# Fitting a helical minibinder to an EF-hand protein

A tryptophan sits among phenylalanines in a hydrophobic groove of the target, an EF-hand domain-containing protein from Actinomycetes. A 77-residue minibinder is modelled against this site. The structures described here, like every gain, loss and neutral effect, are computational estimates rather than measurements.

Target sequence: MTTPDDAAATFKEFDYDGDGYVTAVEFKLAMTARRQQVTGDEIDSIWAHADKDKDGKINQAEFAEAWNA

Starting binder: SSSTRKAIKRNKAIRDRTTNFIIEVRARLAAAAAAGSSENADEDEEIIRLGEALVAITKVVIRKLERKAEEEEEEES

Here is the predicted structure of the unmutated complex.
Amino acid sequence: MTTPDDAAATFKEFDYDGDGYVTAVEFKLAMTARRQQVTGDEIDSIWAHADKDKDGKINQAEFAEAWNA
Amino acid sequence: SSSTRKAIKRNKAIRDRTTNFIIEVRARLAAAAAAGSSENADEDEEIIRLGEALVAITKVVIRKLERKAEEEEEEES
């Protein structure tokens, strides 16, 4: 079960620098450490297409909208 | 464009695979709780939250890619 408060808490968990964005590098490290079933190449592909500004970042508002969808 | 549609398919596959994995971990967490065990609960909860974050991110990417595909159709018309 997810809620809007869960989205903000989850985003902050992965926003290691506290700059309001989540990067592919930080996410790949977390996924490897937790032995998730996604590969580093798949993560790179995701972020390659996430980049509206071509900086490879996802902001909190985008994250929260997708979370609640 | 073929490249954009291929990227959409990849992201949807990752979303679906991750969603199924989360379901499995939630079932494992619930079964342990029913047995009175909490020894792996923190780890399982972290795994679930990470998977949910990945699902959310793939949804963002799919949304952006679908908009890109619409722009490509306009360019081709």

That tryptophan is the target's W47, and it shares the groove with F14, F27, M31, I58 and F63. The binder's second helix lays L50, A53, L54 and I57 along this surface, while its first helix runs past the target's Q36, Q37, E42, S45 and H49. Each variant is made from, and compared with, the best design so far, called the reference.

## The groove and its rim

If A7F, R26P and I57M are made, binding to the target is likely to be comparable, so the starting design remains the reference. In the groove, the binder's M57 keeps the partners of the isoleucine and also reaches target V22. Binder F7 rests on target H49 as the alanine did, and P26 gives up only a glancing contact. Elsewhere, the hydrogen bond from binder R10 to target S45 disappears, so gains and losses may cancel.

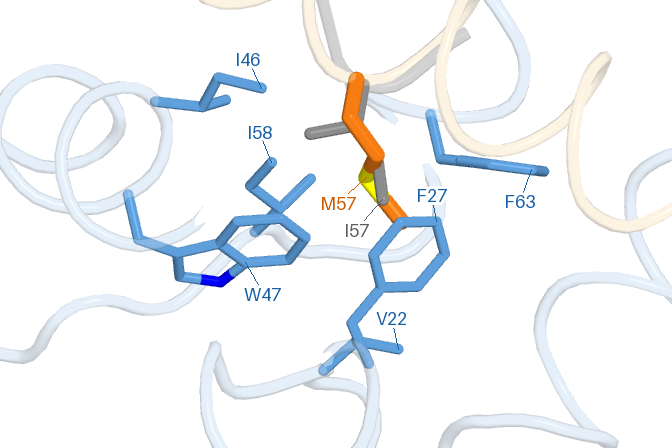
I57M near target V22, F27, W47 and F63, with the old side chain gray, the new one orange and target residues blue. In every panel, a dashed line is a polar contact in that particular model; the description keeps to bonds found in a majority of the models.

For the A53N and T58W variant, we'd expect binding to be weaker than the reference's. Binder A53 normally nestles against target F14, F27 and F63, and T58 against target I46. The variant cannot be placed reliably, so its contacts are unknown. A polar amide among aromatic rings is a plausible cost, as is the bulk of tryptophan.

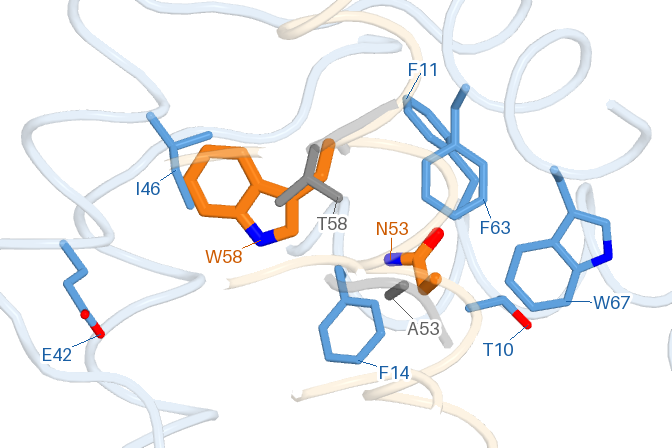
A53N and T58W laid onto the reference's pose, near target F14, I46, F63 and W67.

Should E52S and K64Y be made, recognition of the target is predicted to continue about unaltered, and neither is kept. Binder S52 still touches target W67. Y64 gives up the lysine's salt bridge to target E62 and its hydrogen bond to the backbone of target A50, which suggests that these polar links contribute little.

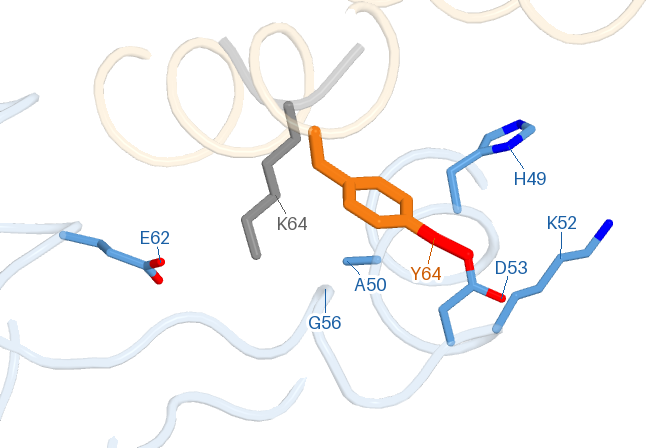
K64Y beside target H49, A50 and E62.

The binder is next modified through N11H and L50G, and its predicted affinity rises. Where N11 only grazed target I46, H11 hydrogen-bonds to target S45 and lies against I46 and H49. G50 surrenders the leucine's broad packing in the groove, yet binder F21, E43 and I47 all engage target R35. The histidine may anchor the first helix, or removing the leucine may let the binder settle differently. Both mutations enter the reference.

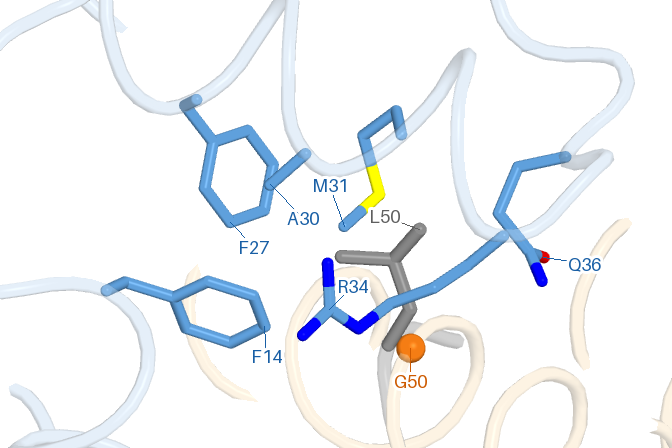
L50G among target F14, F27, M31, R34 and Q36.

## The loop and the neighbouring helix

R17K with I47L likely makes the design a looser binder than the reference. Binder K17 preserves the salt bridge to target E42, and L47 preserves the backbone hydrogen bond to target Q36. However, the leucine leans on target R34 and Q36 instead of R35, and binder F21 and E43 also let go of R35. Losing hold of this loop residue may explain why such conservative changes carry a cost.

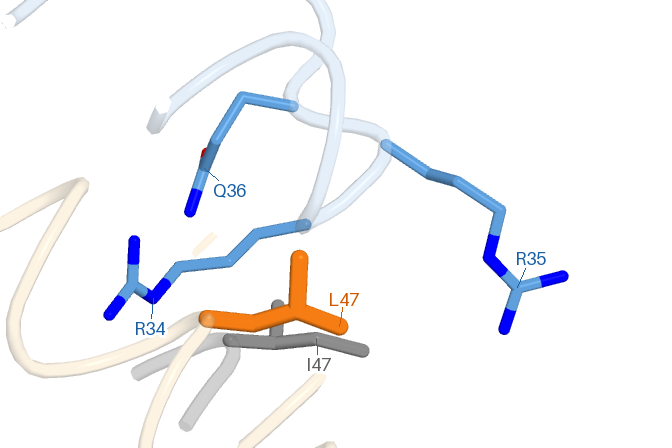
I47L next to target R34, R35 and Q36.

H11Q, A56M and T58S on the binder: predicted binding is down against the reference. Q11 retains the hydrogen bond to target S45 but lacks the ring's packing on S45, I46 and H49. Binder M56 reaches beyond target W67 to the target's A7 and F63, while position 58 stays marginal. Lost histidine packing or crowding by methionine could each be responsible.

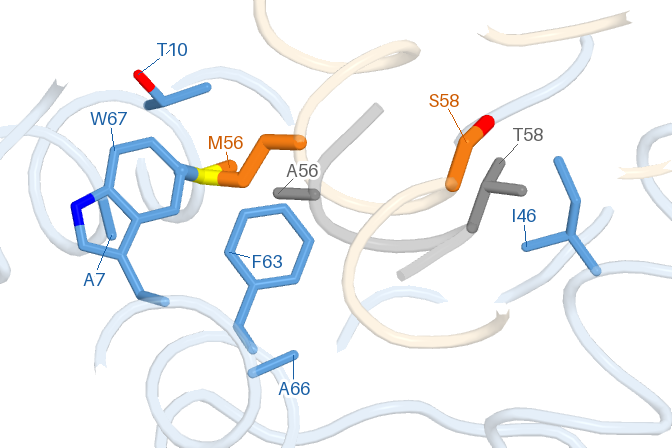
A56M and T58S with target A7, I46, F63 and W67.

## The aromatic floor

If I57L and V60M are made, binding is likely to be better. Binder L57 keeps target W47 and F63 and adds F27, while M60 spans target A50 and A66, where the valine reached only A66. Both side chains remain hydrophobic but shed the branch next to the backbone, which may improve their fit and generally suits a helix. The pair is carried forward.

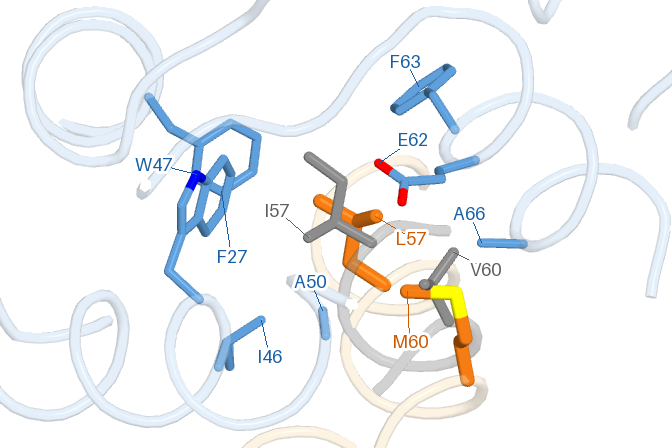
I57L and V60M with target F27, W47, A50, F63 and A66.

For the F21Y and A53E variant, we'd expect much weaker binding than the reference's. Binder Y21 trades packing on target R35 and Q36 for contact with Q37 and a hydrogen bond to the R35 backbone. Binder E53 forms a salt bridge with target R34, but brings a carboxylate against F14, where a methyl group sat. Stripping water from that charge may cost more than the new bonds repay.

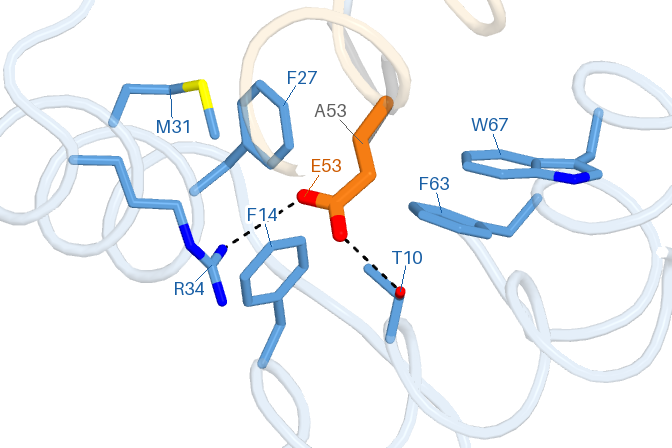
A53E amid target T10, F14, R34, F63 and W67.

Should A7L, E52R and L54I be made, recognition is expected to improve, and all three join the reference. Binder L7 makes fuller contact with target H49, and I54 adds target Q36 to the leucine's F27, M31 and V38. Nearby, binder A53 gains target F27 and L57 gains target I58. R52 lies on target W67 as the glutamate did, and a positive charge may better suit that ring and this acidic protein. The individual contributions cannot be separated.

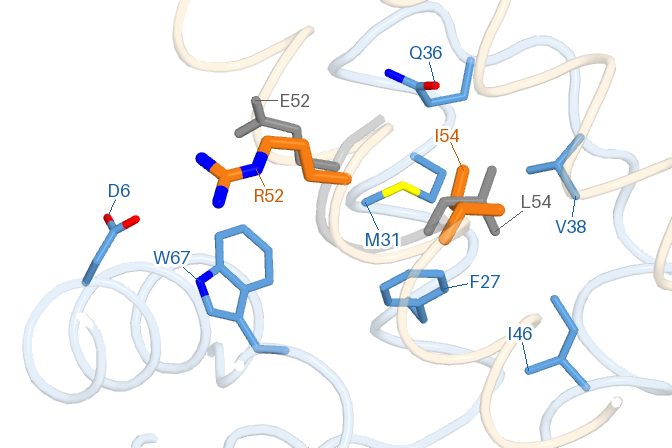
L54I and E52R with target F27, M31, Q36, V38 and W67.

When the binder is modified through A56Y, L57N and V61F, its predicted affinity falls sharply, and no dependable bound arrangement emerges. In the reference, binder L57 sits against target F27, W47 and I58, an unpromising home for asparagine. The new aromatic rings may also be too large for the spaces that binder A56 fills beside target A66, and V61 beside target I46, H49 and A50.

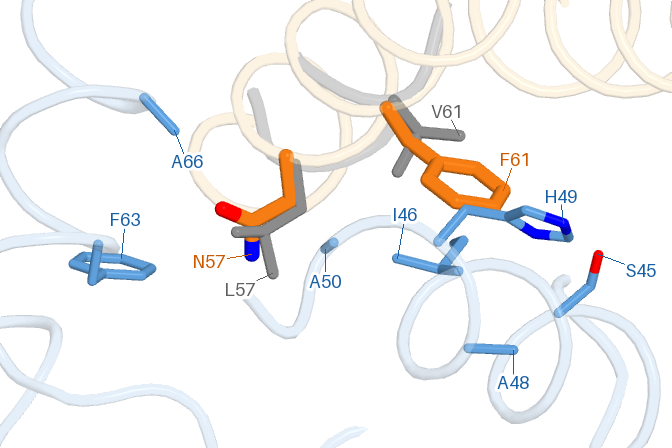
L57N and V61F superimposed on the reference's pose, near target I46, H49, A50 and F63.

## Between the loop and the groove

R17Y with T18L likely makes the design a far looser binder. Y17 exchanges the arginine's salt bridge to target E42 for a hydrogen bond and packing with target Q37. Binder L18 reaches target V38, but F21 loses target Q36 and I47 loses target R34. The added hydrophobic contact apparently cannot replace the charge pair and the earlier fit along the loop.

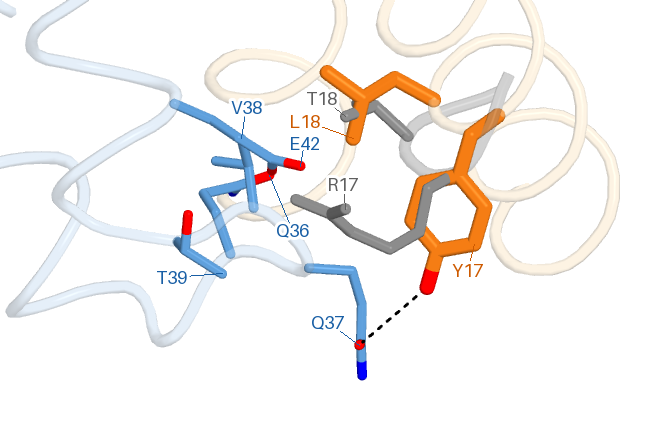
R17Y and T18L beside target Q36, Q37, V38 and E42.

R52G, L57S and L65F on the binder: computed binding is far down. G52 all but leaves target W67, and S57 only brushes the pocket where the leucine met target F27, W47 and I58. Binder I54 loses target F27 too. F65 gains packing on target H49, probably too little to make up for a half-empty groove.

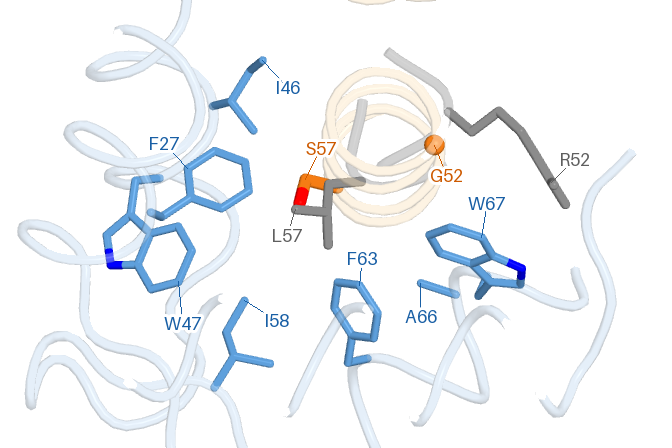
L57S and R52G with target F27, W47, I58 and W67.

If E46L, I47Y and G51T are made, binding is likely to be much poorer. Binder Y47 engages target R35 but loses the isoleucine's packing on R34 and its backbone hydrogen bond to Q36. L46 and T51 hardly meet the target. In the groove, binder A53 parts from target F14 and I54 from target M31, suggesting that added bulk shifts the second helix.

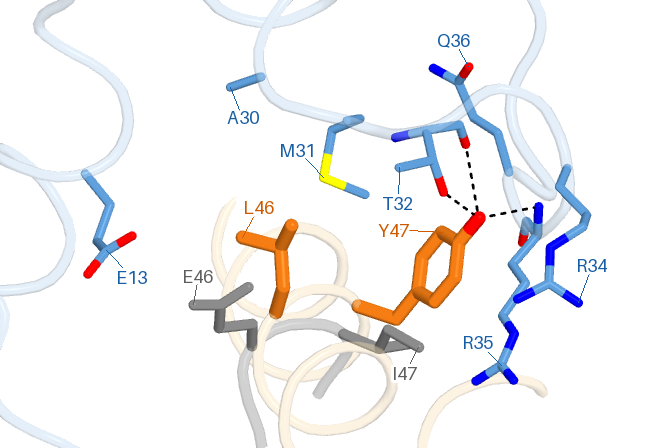
I47Y and E46L near target E13, R34, R35 and Q36.

For the R17N and A53K variant, we'd expect binding far weaker than the reference's. Its placement is too uncertain to read contacts from. Chemically, asparagine cannot reproduce the salt bridge from binder R17 to target E42, and lysine brings length and charge to the spot where A53 meets target F14, F27 and F63.

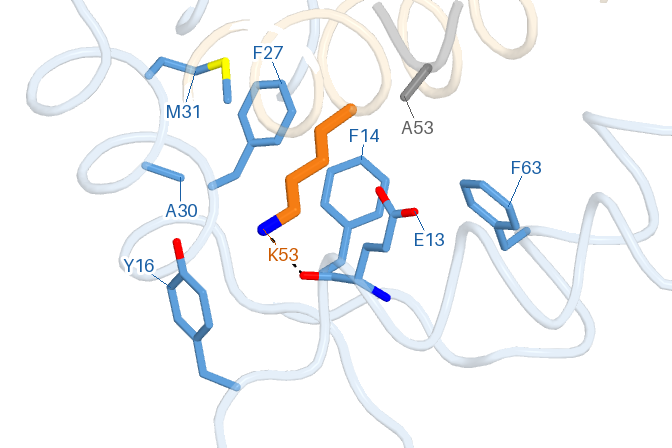
A53K with target F14, F27 and F63.

## The edges of the site

Should E43W and K64V be made, predicted recognition stays about the same, and the reference is retained. Binder W43 loses the salt bridge to target R35 and only skims the surface. V64, like the lysine in the reference, scarcely reaches target H49. Neither original side chain appears essential.

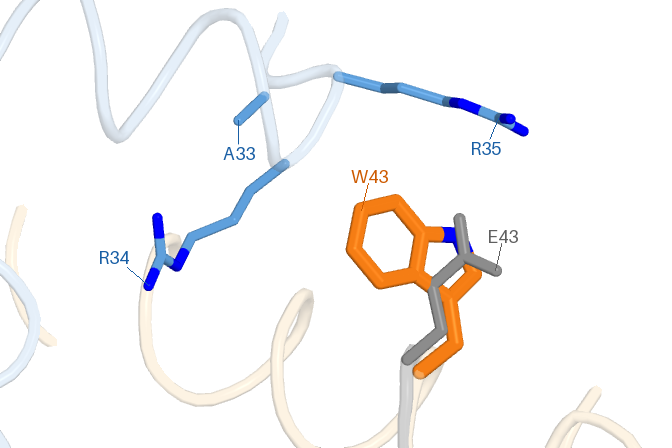
E43W beside target A33, R34 and R35.

With the binder modified through R63K and L65F, its modelled affinity falls. K63 loses a faint contact with target A69, F65 packs more fully on target H49 than the leucine did, and binder K64 gains a hydrogen bond to that histidine's backbone. These contacts do not explain the decline.

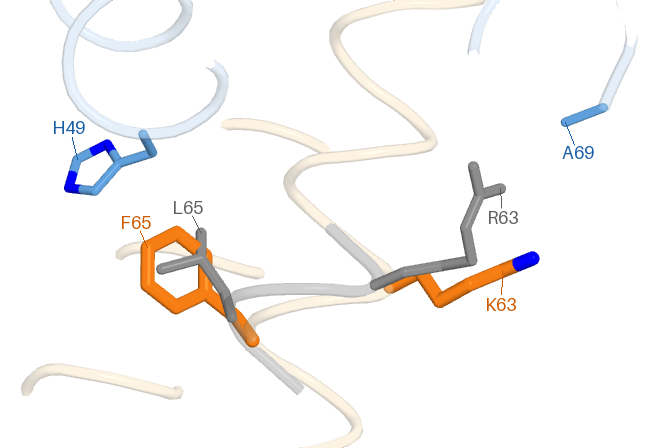
L65F and R63K near target H49 and A69.

R52K with M60W likely yields a looser binder than the reference. K52 stays on target W67 and adds a salt bridge to target D5. W60 keeps the methionine's partners, reaches target E62 and hydrogen-bonds to E65. Yet binder L57 loses target I58, so the large ring may gain contacts at the rim at the expense of seating in the groove.

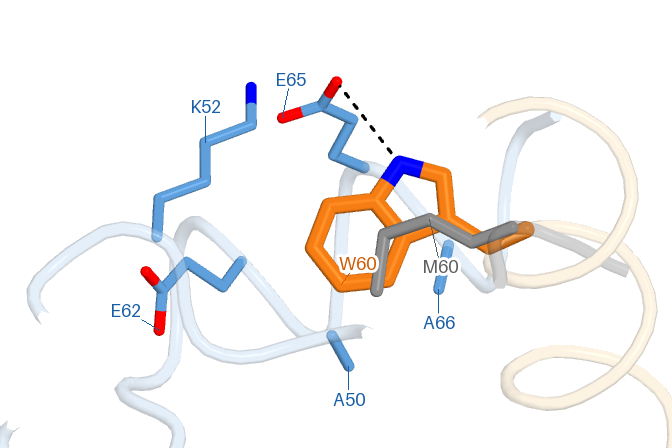
M60W with target A50, E62, E65 and A66.

G51R, K59F and V61D on the binder: expected binding is steeply down. R51 forms hydrogen bonds to target Q36 and Q37 that glycine lacked, but binder F21 loses both of those residues and E43 loses target R35. Position 59 has no lasting contact before or after. D61 keeps the valine's place by target I46, H49 and A50, even bonding to the A50 backbone. Burying its charge, or crowding the loop with arginine, could account for the drop.

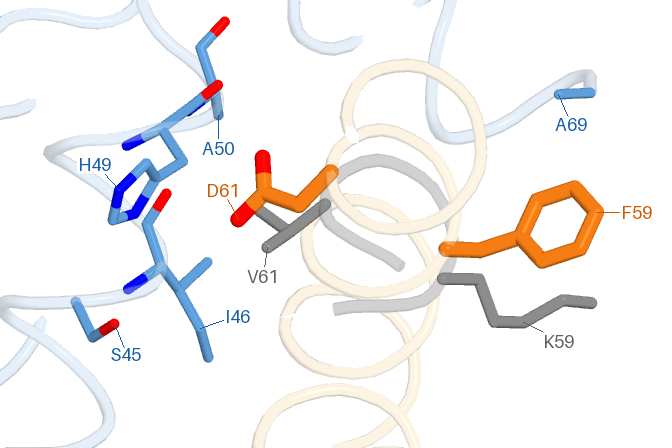
V61D and K59F with target I46, H49, A50 and A69.

## What the target wants from a binder

The best design carries A7L, N11H, L50G, E52R, L54I, I57L and V60M, and is predicted to bind far better than the start, with a confidently modelled interface.

Final binder: SSSTRKLIKRHKAIRDRTTNFIIEVRARLAAAAAAGSSENADEDEEIIRGGRAIVALTKMVIRKLERKAEEEEEEES

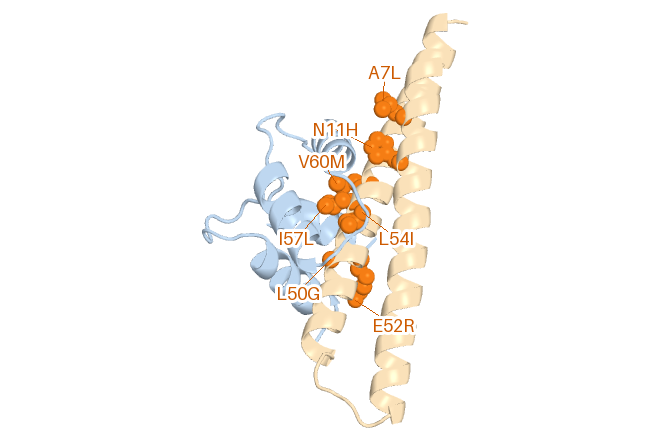
The whole final complex, with the target pale blue, the binder pale orange and side chains that differ from the start as orange spheres.

The predictions favor a closely fitted hydrophobic face on the binder's second helix. It has a small alanine at 53 against the target's phenylalanines, isoleucine at 54 by target M31 and V38, leucine at 57 on target W47, methionine at 60 between target A50 and A66, and valine at 61 by target I46 and H49. Glycine is accommodated at binder position 50, so a large side chain is not needed at every point along the groove.

Around that core, the favored binder pairs L7 with target H49, H11 with target S45, R17 with target E42 and R52 with target W67, while F21 and I47 hold the target's stretch from R34 to Q37. Binder positions 43 and 64 appear tolerant.

The predictions disfavor variants with polar or charged side chains at binder positions 53, 57 or 61, with added bulk at 51 or 56, with large rings at 60 or 61, or with R17 or I47 replaced. Because the mutations come in groups, these preferences are inferences. Their common thread is that extra contacts at the rim seldom appear to compensate for a disturbed fit in the groove or along the loop.